# Tuning a nanobody against a Thermoplasma DUF5611 protein

Target, a DUF5611 domain-containing protein from Thermoplasma: MREYPVKKGFPTDYDSIKRKISELGFDVKSEGDLIIASIPGISRIEIKPDKRKILVNTGDYDSDADKLAVVRTYNDFIEKLTGYSAKERKKMMTKD

Starting nanobody: QWQLVESGGGLVQAGGSLRLSCTASGFTFSNIDMGWYRQTAGNEREWVAFINKRGGANYADSVKGRFTISRDNAKNTVYLQMNSLKPEDTAVYYCAALVDTSIALELYWGQGTPVTVSS

A model of the two together, with the target as the first chain:
Amino acid sequence: MREYPVKKGFPTDYDSIKRKISELGFDVKSEGDLIIASIPGISRIEIKPDKRKILVNTGDYDSDADKLAVVRTYNDFIEKLTGYSAKERKKMMTKD
Amino acid sequence: QWQLVESGGGLVQAGGSLRLSCTASGFTFSNIDMGWYRQTAGNEREWVAFINKRGGANYADSVKGRFTISRDNAKNTVYLQMNSLKPEDTAVYYCAALVDTSIALELYWGQGTPVTVSS
Repeated sequence: MREYPVKKGFPTDYDSIKRKISELGFDVKSEGDLIIASIPGISRIEIKPDKRKILVNTGDYDSDADKLAVVRTYNDFIEKLTGYSAKERKKMMTKD
Repeated sequence: QWQLVESGGGLVQAGGSLRLSCTASGFTFSNIDMGWYRQTAGNEREWVAFINKRGGANYADSVKGRFTISRDNAKNTVYLQMNSLKPEDTAVYYCAALVDTSIALELYWGQGTPVTVSS
């Protein structure tokens, strides 16, 4: 699973993350300790909260999807859940 | 450092053929999905074709039946065979690599190779 840090002020509990995904307009469900989301171009995204991070695993990309659109949608989805853009995460990786 | 280098572009008459090549370095090529996009002035890049790491190919409707994407993992190269070319296929063609990094999902791009199809 990929680890994404969650910005101070953004929720890290299971129910709040599920609620946020639903508010963004995406299908969401529970499978045990996993949150399962569907976004355009990726039908299964597995999400698990872990302290101030979310752990994320994606299923296969839709084979007939424009992958540029999938990239934009996925990174926007992670930004909306965590409060950090991909650009901000890149900066965080080079600080240490 | 990753790098994608396209070649094979040029000028061709309508109805003709071109074969584009893209050589990748700095990737584990057998593990990445590859594709081709094209761009005309003033427009966003348009998806043309994509080939996954398992060799499954998919195409934009505008090129189905005319274009074929393929890969040669031994040469770290993806190809676009373009047949029955039309003036509307005129664009700069970009090779793309889809990479899931530890930070983000990204498309990496080559420099582009211009293709002109004359009527």

The site spans the target's helical residues from Lys67 to Asn75 and Ala86 to Met93, a strand around Arg2, and a loop around Tyr61. The nanobody meets it with CDR3, CDR2 and framework residues. Numbering is sequential along each chain rather than by an antibody scheme.

All structures and effects on binding here are computed, not measured. Each variant carries substitutions in the parent, the best nanobody so far.

## CDR3 against the helices and strand

Problem: Binder Leu105 rests on target Tyr61, Val71 and Tyr74, with a backbone hydrogen bond to Asn75. What does L105H do?

Solution: Predicted binding is sharply reduced. No reliable bound arrangement emerges, but polar histidine probably suits this hydrophobic patch poorly.

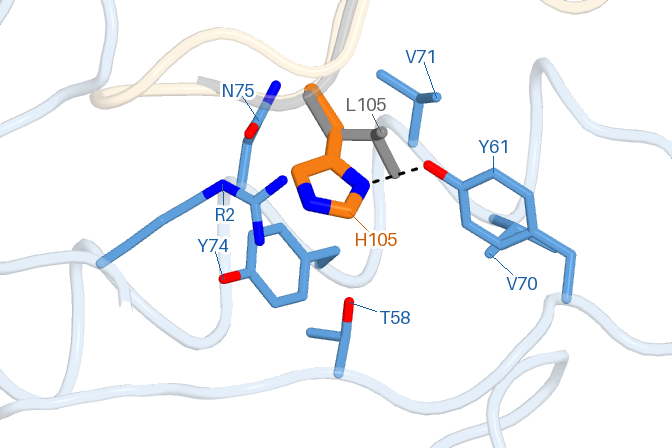
L105H, with the old side chain gray, the new one orange, and target residues including Tyr61, Val71 and Tyr74 blue. In every panel, a dashed line is a polar contact in that particular model; the discussion ignores those that don't recur across predictions.

Problem: Binder Ala104 only grazes target Asn75, Ala86 and Arg89. How does A104G fare?

Solution: Predicted binding is improved, and this variant becomes the parent. Glycine also makes little contact, and two salt bridges disappear elsewhere, so contacts do not explain the gain. Glycine may let the loop bend more comfortably.

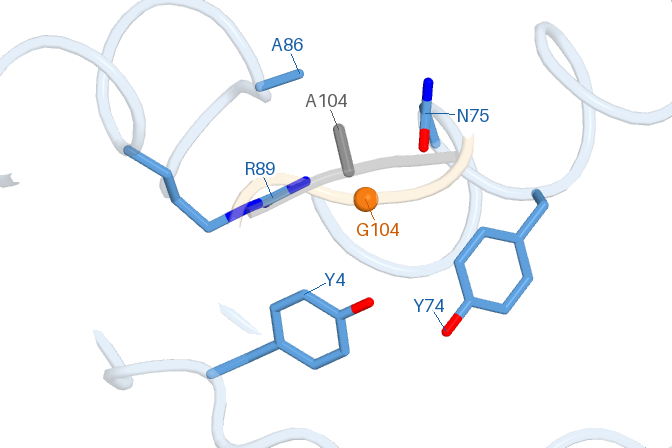
A104G beside target Asn75, Ala86 and Arg89.

Problem: Binder Gly104 brushes target Tyr4, Tyr74, Asn75 and Arg89. What follows from G104D?

Solution: A large predicted loss follows. Aspartate hydrogen-bonds to target Tyr4 and pairs with Arg89, but binder residues 100 and 103 lose their backbone hydrogen bonds. The new contacts seem to pull the loop out of position.

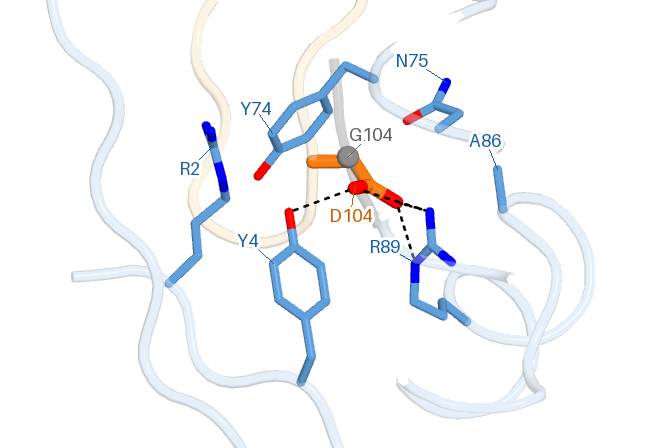
G104D with target Tyr4 and Arg89.

Problem: Binder Asp100 holds target Arg2 through a salt bridge and a backbone hydrogen bond. How does D100G compare?

Solution: It underperforms in silico. The backbone bond survives, but glycine offers nothing in place of the salt bridge, which likely explains the loss.

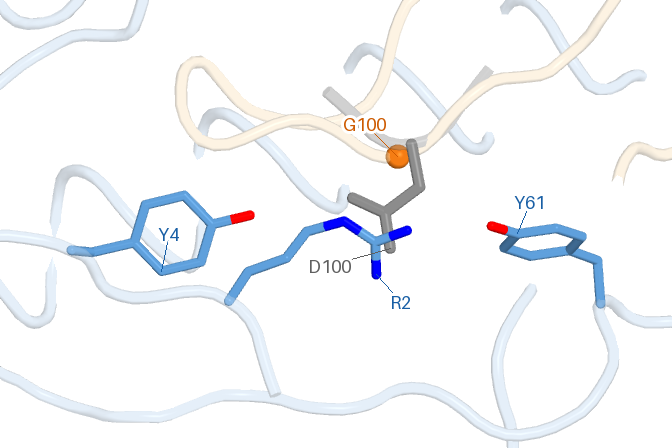
D100G near target Arg2, Tyr4 and Tyr61.

Problem: Binder Ser102 lightly touches target Arg2, Glu3, Tyr4 and Met93, while binder Gly104 skims target Asn75 and Arg89. What about S102D with G104Y?

Solution: Predicted binding is greatly reduced. Tyrosine lies against target Lys90 and Met93, and binder Asp100 loses its backbone bond. Bulk at 104 may displace the loop, though either substitution could be responsible.

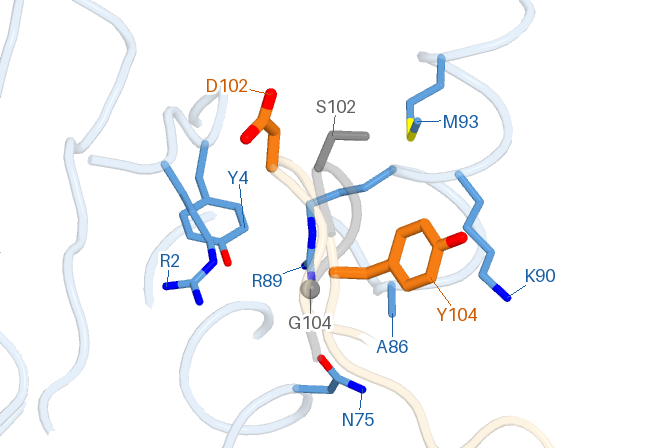
S102D and G104Y among target Arg2, Lys90 and Met93.

Problem: Binder Asp100 pairs with target Arg2, and binder Leu105 covers target Tyr61, Val71 and Tyr74. What do D100N and L105I bring?

Solution: They bring a large predicted loss. Asparagine trades the salt bridge for a hydrogen bond to target Thr58, isoleucine misses target Val71, and binder Tyr37 loses its hydrogen bonds. Charge, shape or both may matter.

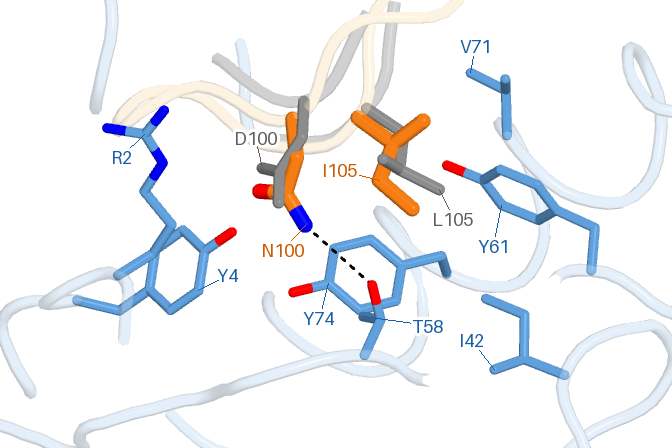
D100N and L105I with target Arg2, Thr58 and Val71.

Problem: Binder Gly104 makes only glancing contact around target Tyr4 and Arg89. How does G104M perform?

Solution: Predicted binding is reduced. Methionine reaches target Ala86, yet this position appears to need glycine's small size or flexibility more than extra packing.

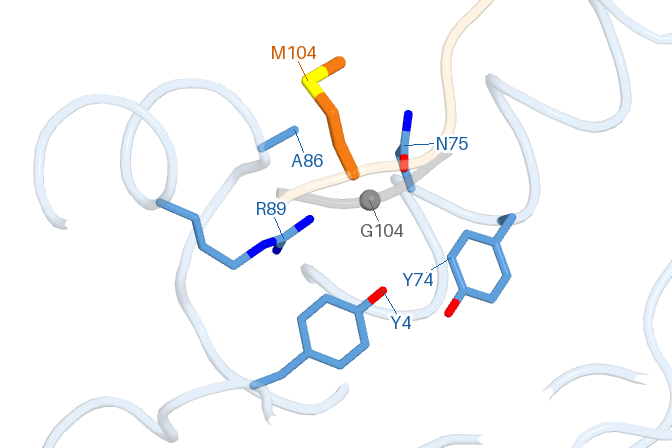
G104M beside target Ala86 and Arg89.

## CDR2 and the target loop

Problem: Binder Phe50 lies against target Lys67. What happens with F50D?

Solution: The variant strongly underperforms in silico. Aspartate forms a salt bridge with that lysine, but binder Tyr37 loses its hold on target Leu68. A ring covering the lysine's hydrocarbon stem is plausibly worth more than a charge pair.

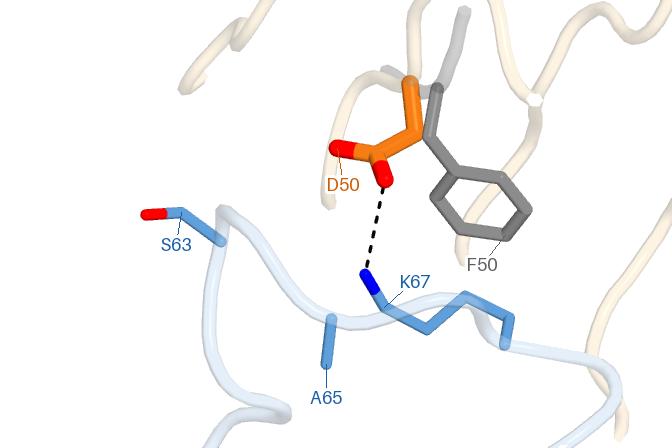
F50D near target Ser63 and Lys67.

Problem: Binder Arg54 forms a salt bridge with target Asp60, and binder Asn58 contacts target Ser63 and Asp64. What comes of R54Y with N58S?

Solution: The pair gives a predicted gain and is carried forward. Tyrosine finds no lasting contact, while serine sits against target Ser63 and hydrogen-bonds to its backbone. These contacts do not explain the gain, and neither substitution can be credited alone.

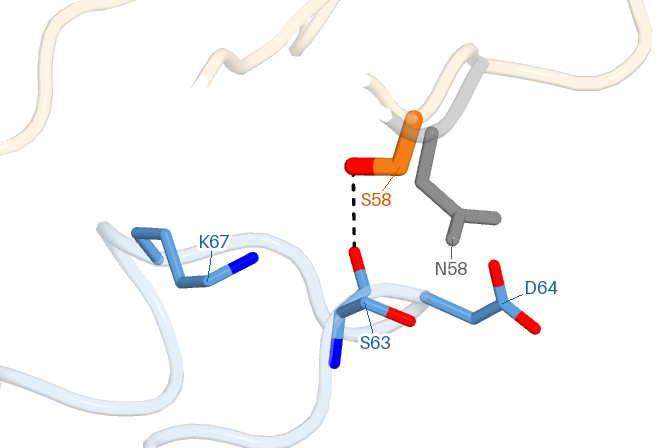
N58S with target Ser63, Asp64 and Lys67.

## Along the CDR3 loop

Problem: Binder Ser102 now rests on target Met93, and binder Leu105 still covers target Tyr61, Val71 and Tyr74. How do S102R and L105H fare?

Solution: Predicted binding is reduced. Arginine adds contact with target Arg2, and histidine occupies the patch, hydrogen-bonding to target Tyr61. Burying a polar ring may cost more than that bond repays, although arginine could contribute.

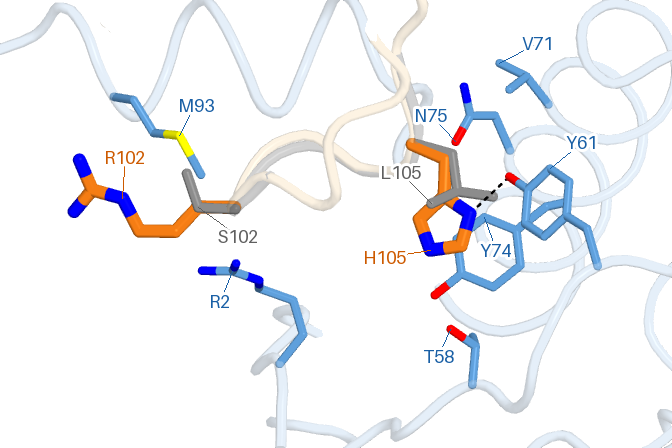
S102R and L105H among target Arg2, Tyr61, Tyr74 and Met93.

Problem: Binder Ile103 leans on target Lys90 and Met93, and binder Leu105 makes a backbone bond to target Asn75. What about I103F with L105P?

Solution: The result is a predicted loss. Phenylalanine extends to target Thr94, but proline gives up target Tyr61 and the Asn75 bond. Proline's missing amide hydrogen is a plausible cause, though it is not tested alone.

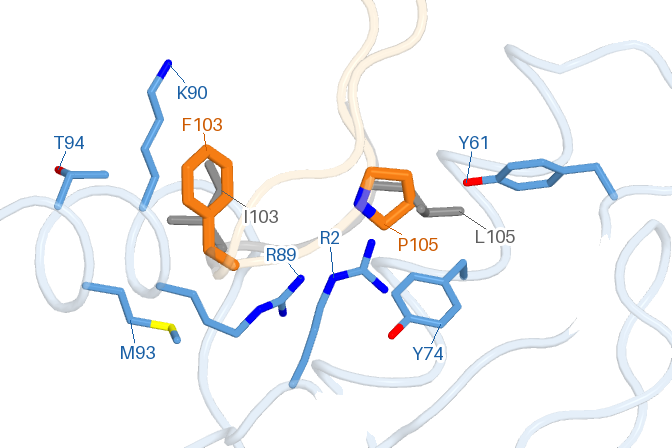
I103F and L105P with target Tyr61, Tyr74, Met93 and Thr94.

Problem: Binder Ile103 touches target Lys90 and Met93, with a backbone bond to Arg89. What does I103V do?

Solution: Predicted binding is essentially unchanged, so the parent stays. Valine keeps the backbone bond and packs against target Arg89 and Lys90, apparently enough to offset losing Met93.

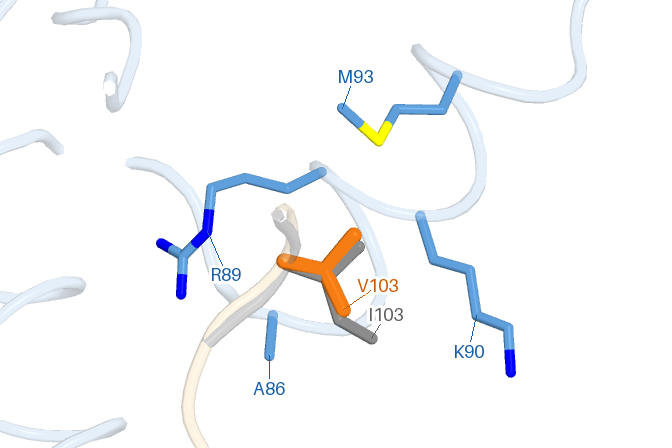
I103V beside target Arg89, Lys90 and Met93.

Problem: Binder Ser30, in CDR1, has no stable partner, while binder Ser102 meets target Met93. How does S30R with S102P compare?

Solution: It roughly matches the parent in silico and is not kept. Arginine stays unengaged, and proline touches target Arg2 and Met93, suggesting that the loop accommodates its ring.

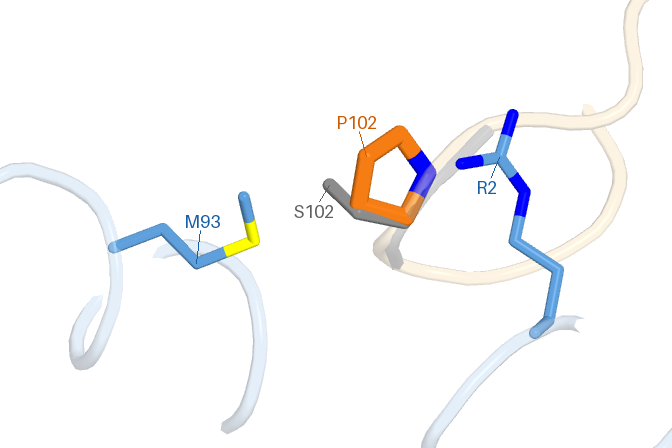
S102P with target Arg2 and Met93.

Problem: Binder Asp100 pairs with target Arg2, and binder Glu106 scarcely reaches target Val71. What follows from D100M with E106R?

Solution: The variant outperforms in silico and becomes the parent. Methionine keeps the backbone bond and packs against target Arg2 and Tyr74, while binder Leu105 gains target Val70. The new arginine sits near target Lys90, a like charge. Hydrophobic packing may more than replace the salt bridge, but the two substitutions are not separated.

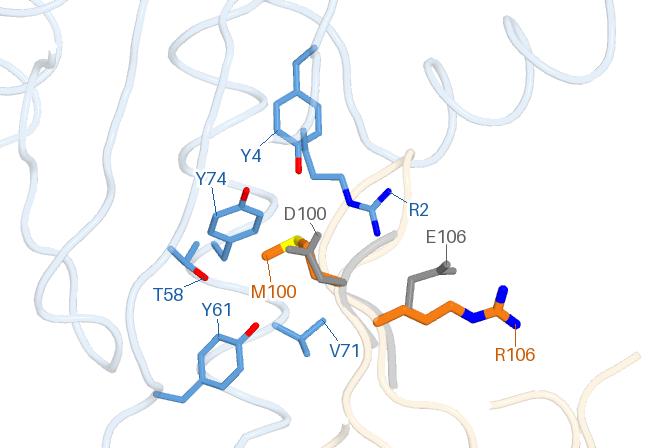
D100M and E106R among target Arg2, Val71 and Tyr74.

Problem: Binder Leu98 contacts target Tyr61 and Lys67, and binder Ile103 contacts target Arg89, Lys90 and Met93. What do L98V and I103T bring?

Solution: Predicted binding is reduced. Both positions keep their partners, leaving the cause unclear. A shorter side chain at 98 or a more polar one at 103 may pack less well.

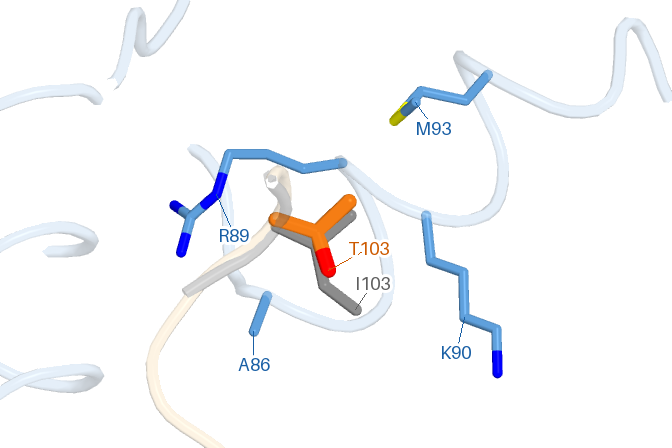
I103T near target Arg89, Lys90 and Met93.

Problem: Binder Ser102 and Ile103 both touch target Met93. What happens when S102P and I103V are combined?

Solution: Predicted binding is about the same, and the parent is retained. Valine preserves isoleucine's contacts, while proline picks up packing on target Arg2 as binder Met100 loses it, perhaps an even exchange.

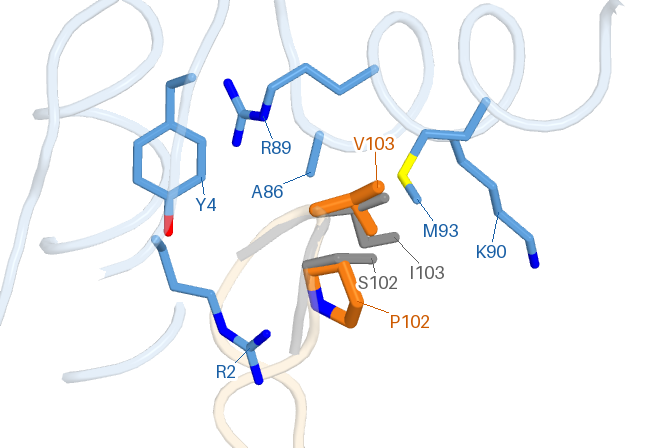
S102P and I103V with target Arg2, Arg89 and Met93.

Problem: Binder Leu98 sits on target Tyr61 and Lys67, and binder Leu107 on target Leu68 and Val71. How do L98Y and L107W perform?

Solution: The predicted loss is large. The complex cannot be modelled with confidence, possibly because one or both rings crowd the target helix.

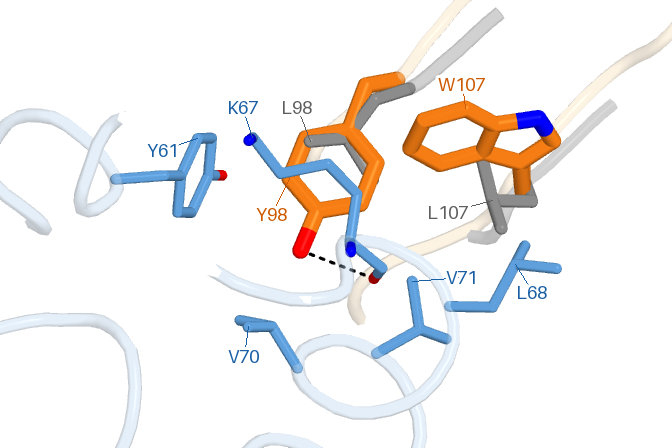
L98Y and L107W beside target Tyr61, Lys67, Leu68 and Val71.

## The whole interface

The best design carries A104G, R54Y, N58S, D100M and E106R. Its predicted binding is greatly improved over the start, and its interface is modelled with confidence.

Final nanobody: QWQLVESGGGLVQAGGSLRLSCTASGFTFSNIDMGWYRQTAGNEREWVAFINKYGGASYADSVKGRFTISRDNAKNTVYLQMNSLKPEDTAVYYCAALVMTSIGLRLYWGQGTPVTVSS

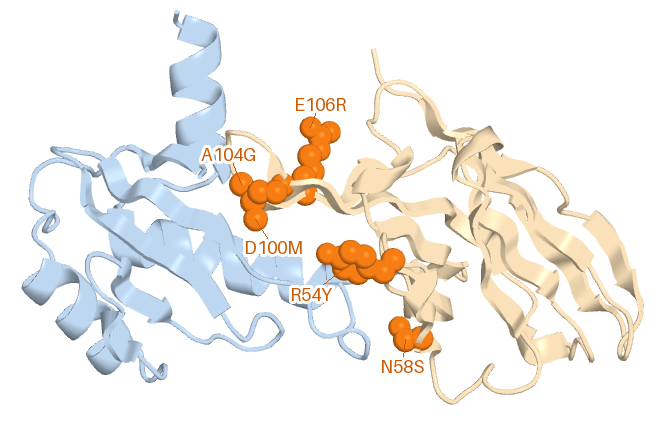
The final complex, with the target pale blue, the binder pale orange and side chains that differ from the start as orange spheres.

The predictions favor a hydrophobic CDR3, with leucines at 98, 105 and 107 covering target Tyr61 and the helix from Lys67 to Tyr74. Backbone hydrogen bonds from binder positions 100, 103 and 105 anchor the loop. Glycine is preferred at 104, isoleucine or valine suits 103, and serine or proline suits 102. Binder Met100 with Arg106, and Tyr54 with Ser58, are favored as pairs.

Outside CDR3, the predictions favor binder Phe50 against target Lys67. Binder Tyr37 and Trp47 engage the target around Asp66, and binder Glu44 pairs with target Arg72, though none of these three is varied.

The predictions disfavor side chains at binder position 104, glycine at 100, aspartate at 50 and histidine at 105. Every other variant that replaces one of the three leucines also underperforms in silico. A new salt bridge appears to be a poor bargain when it costs existing packing or backbone bonds.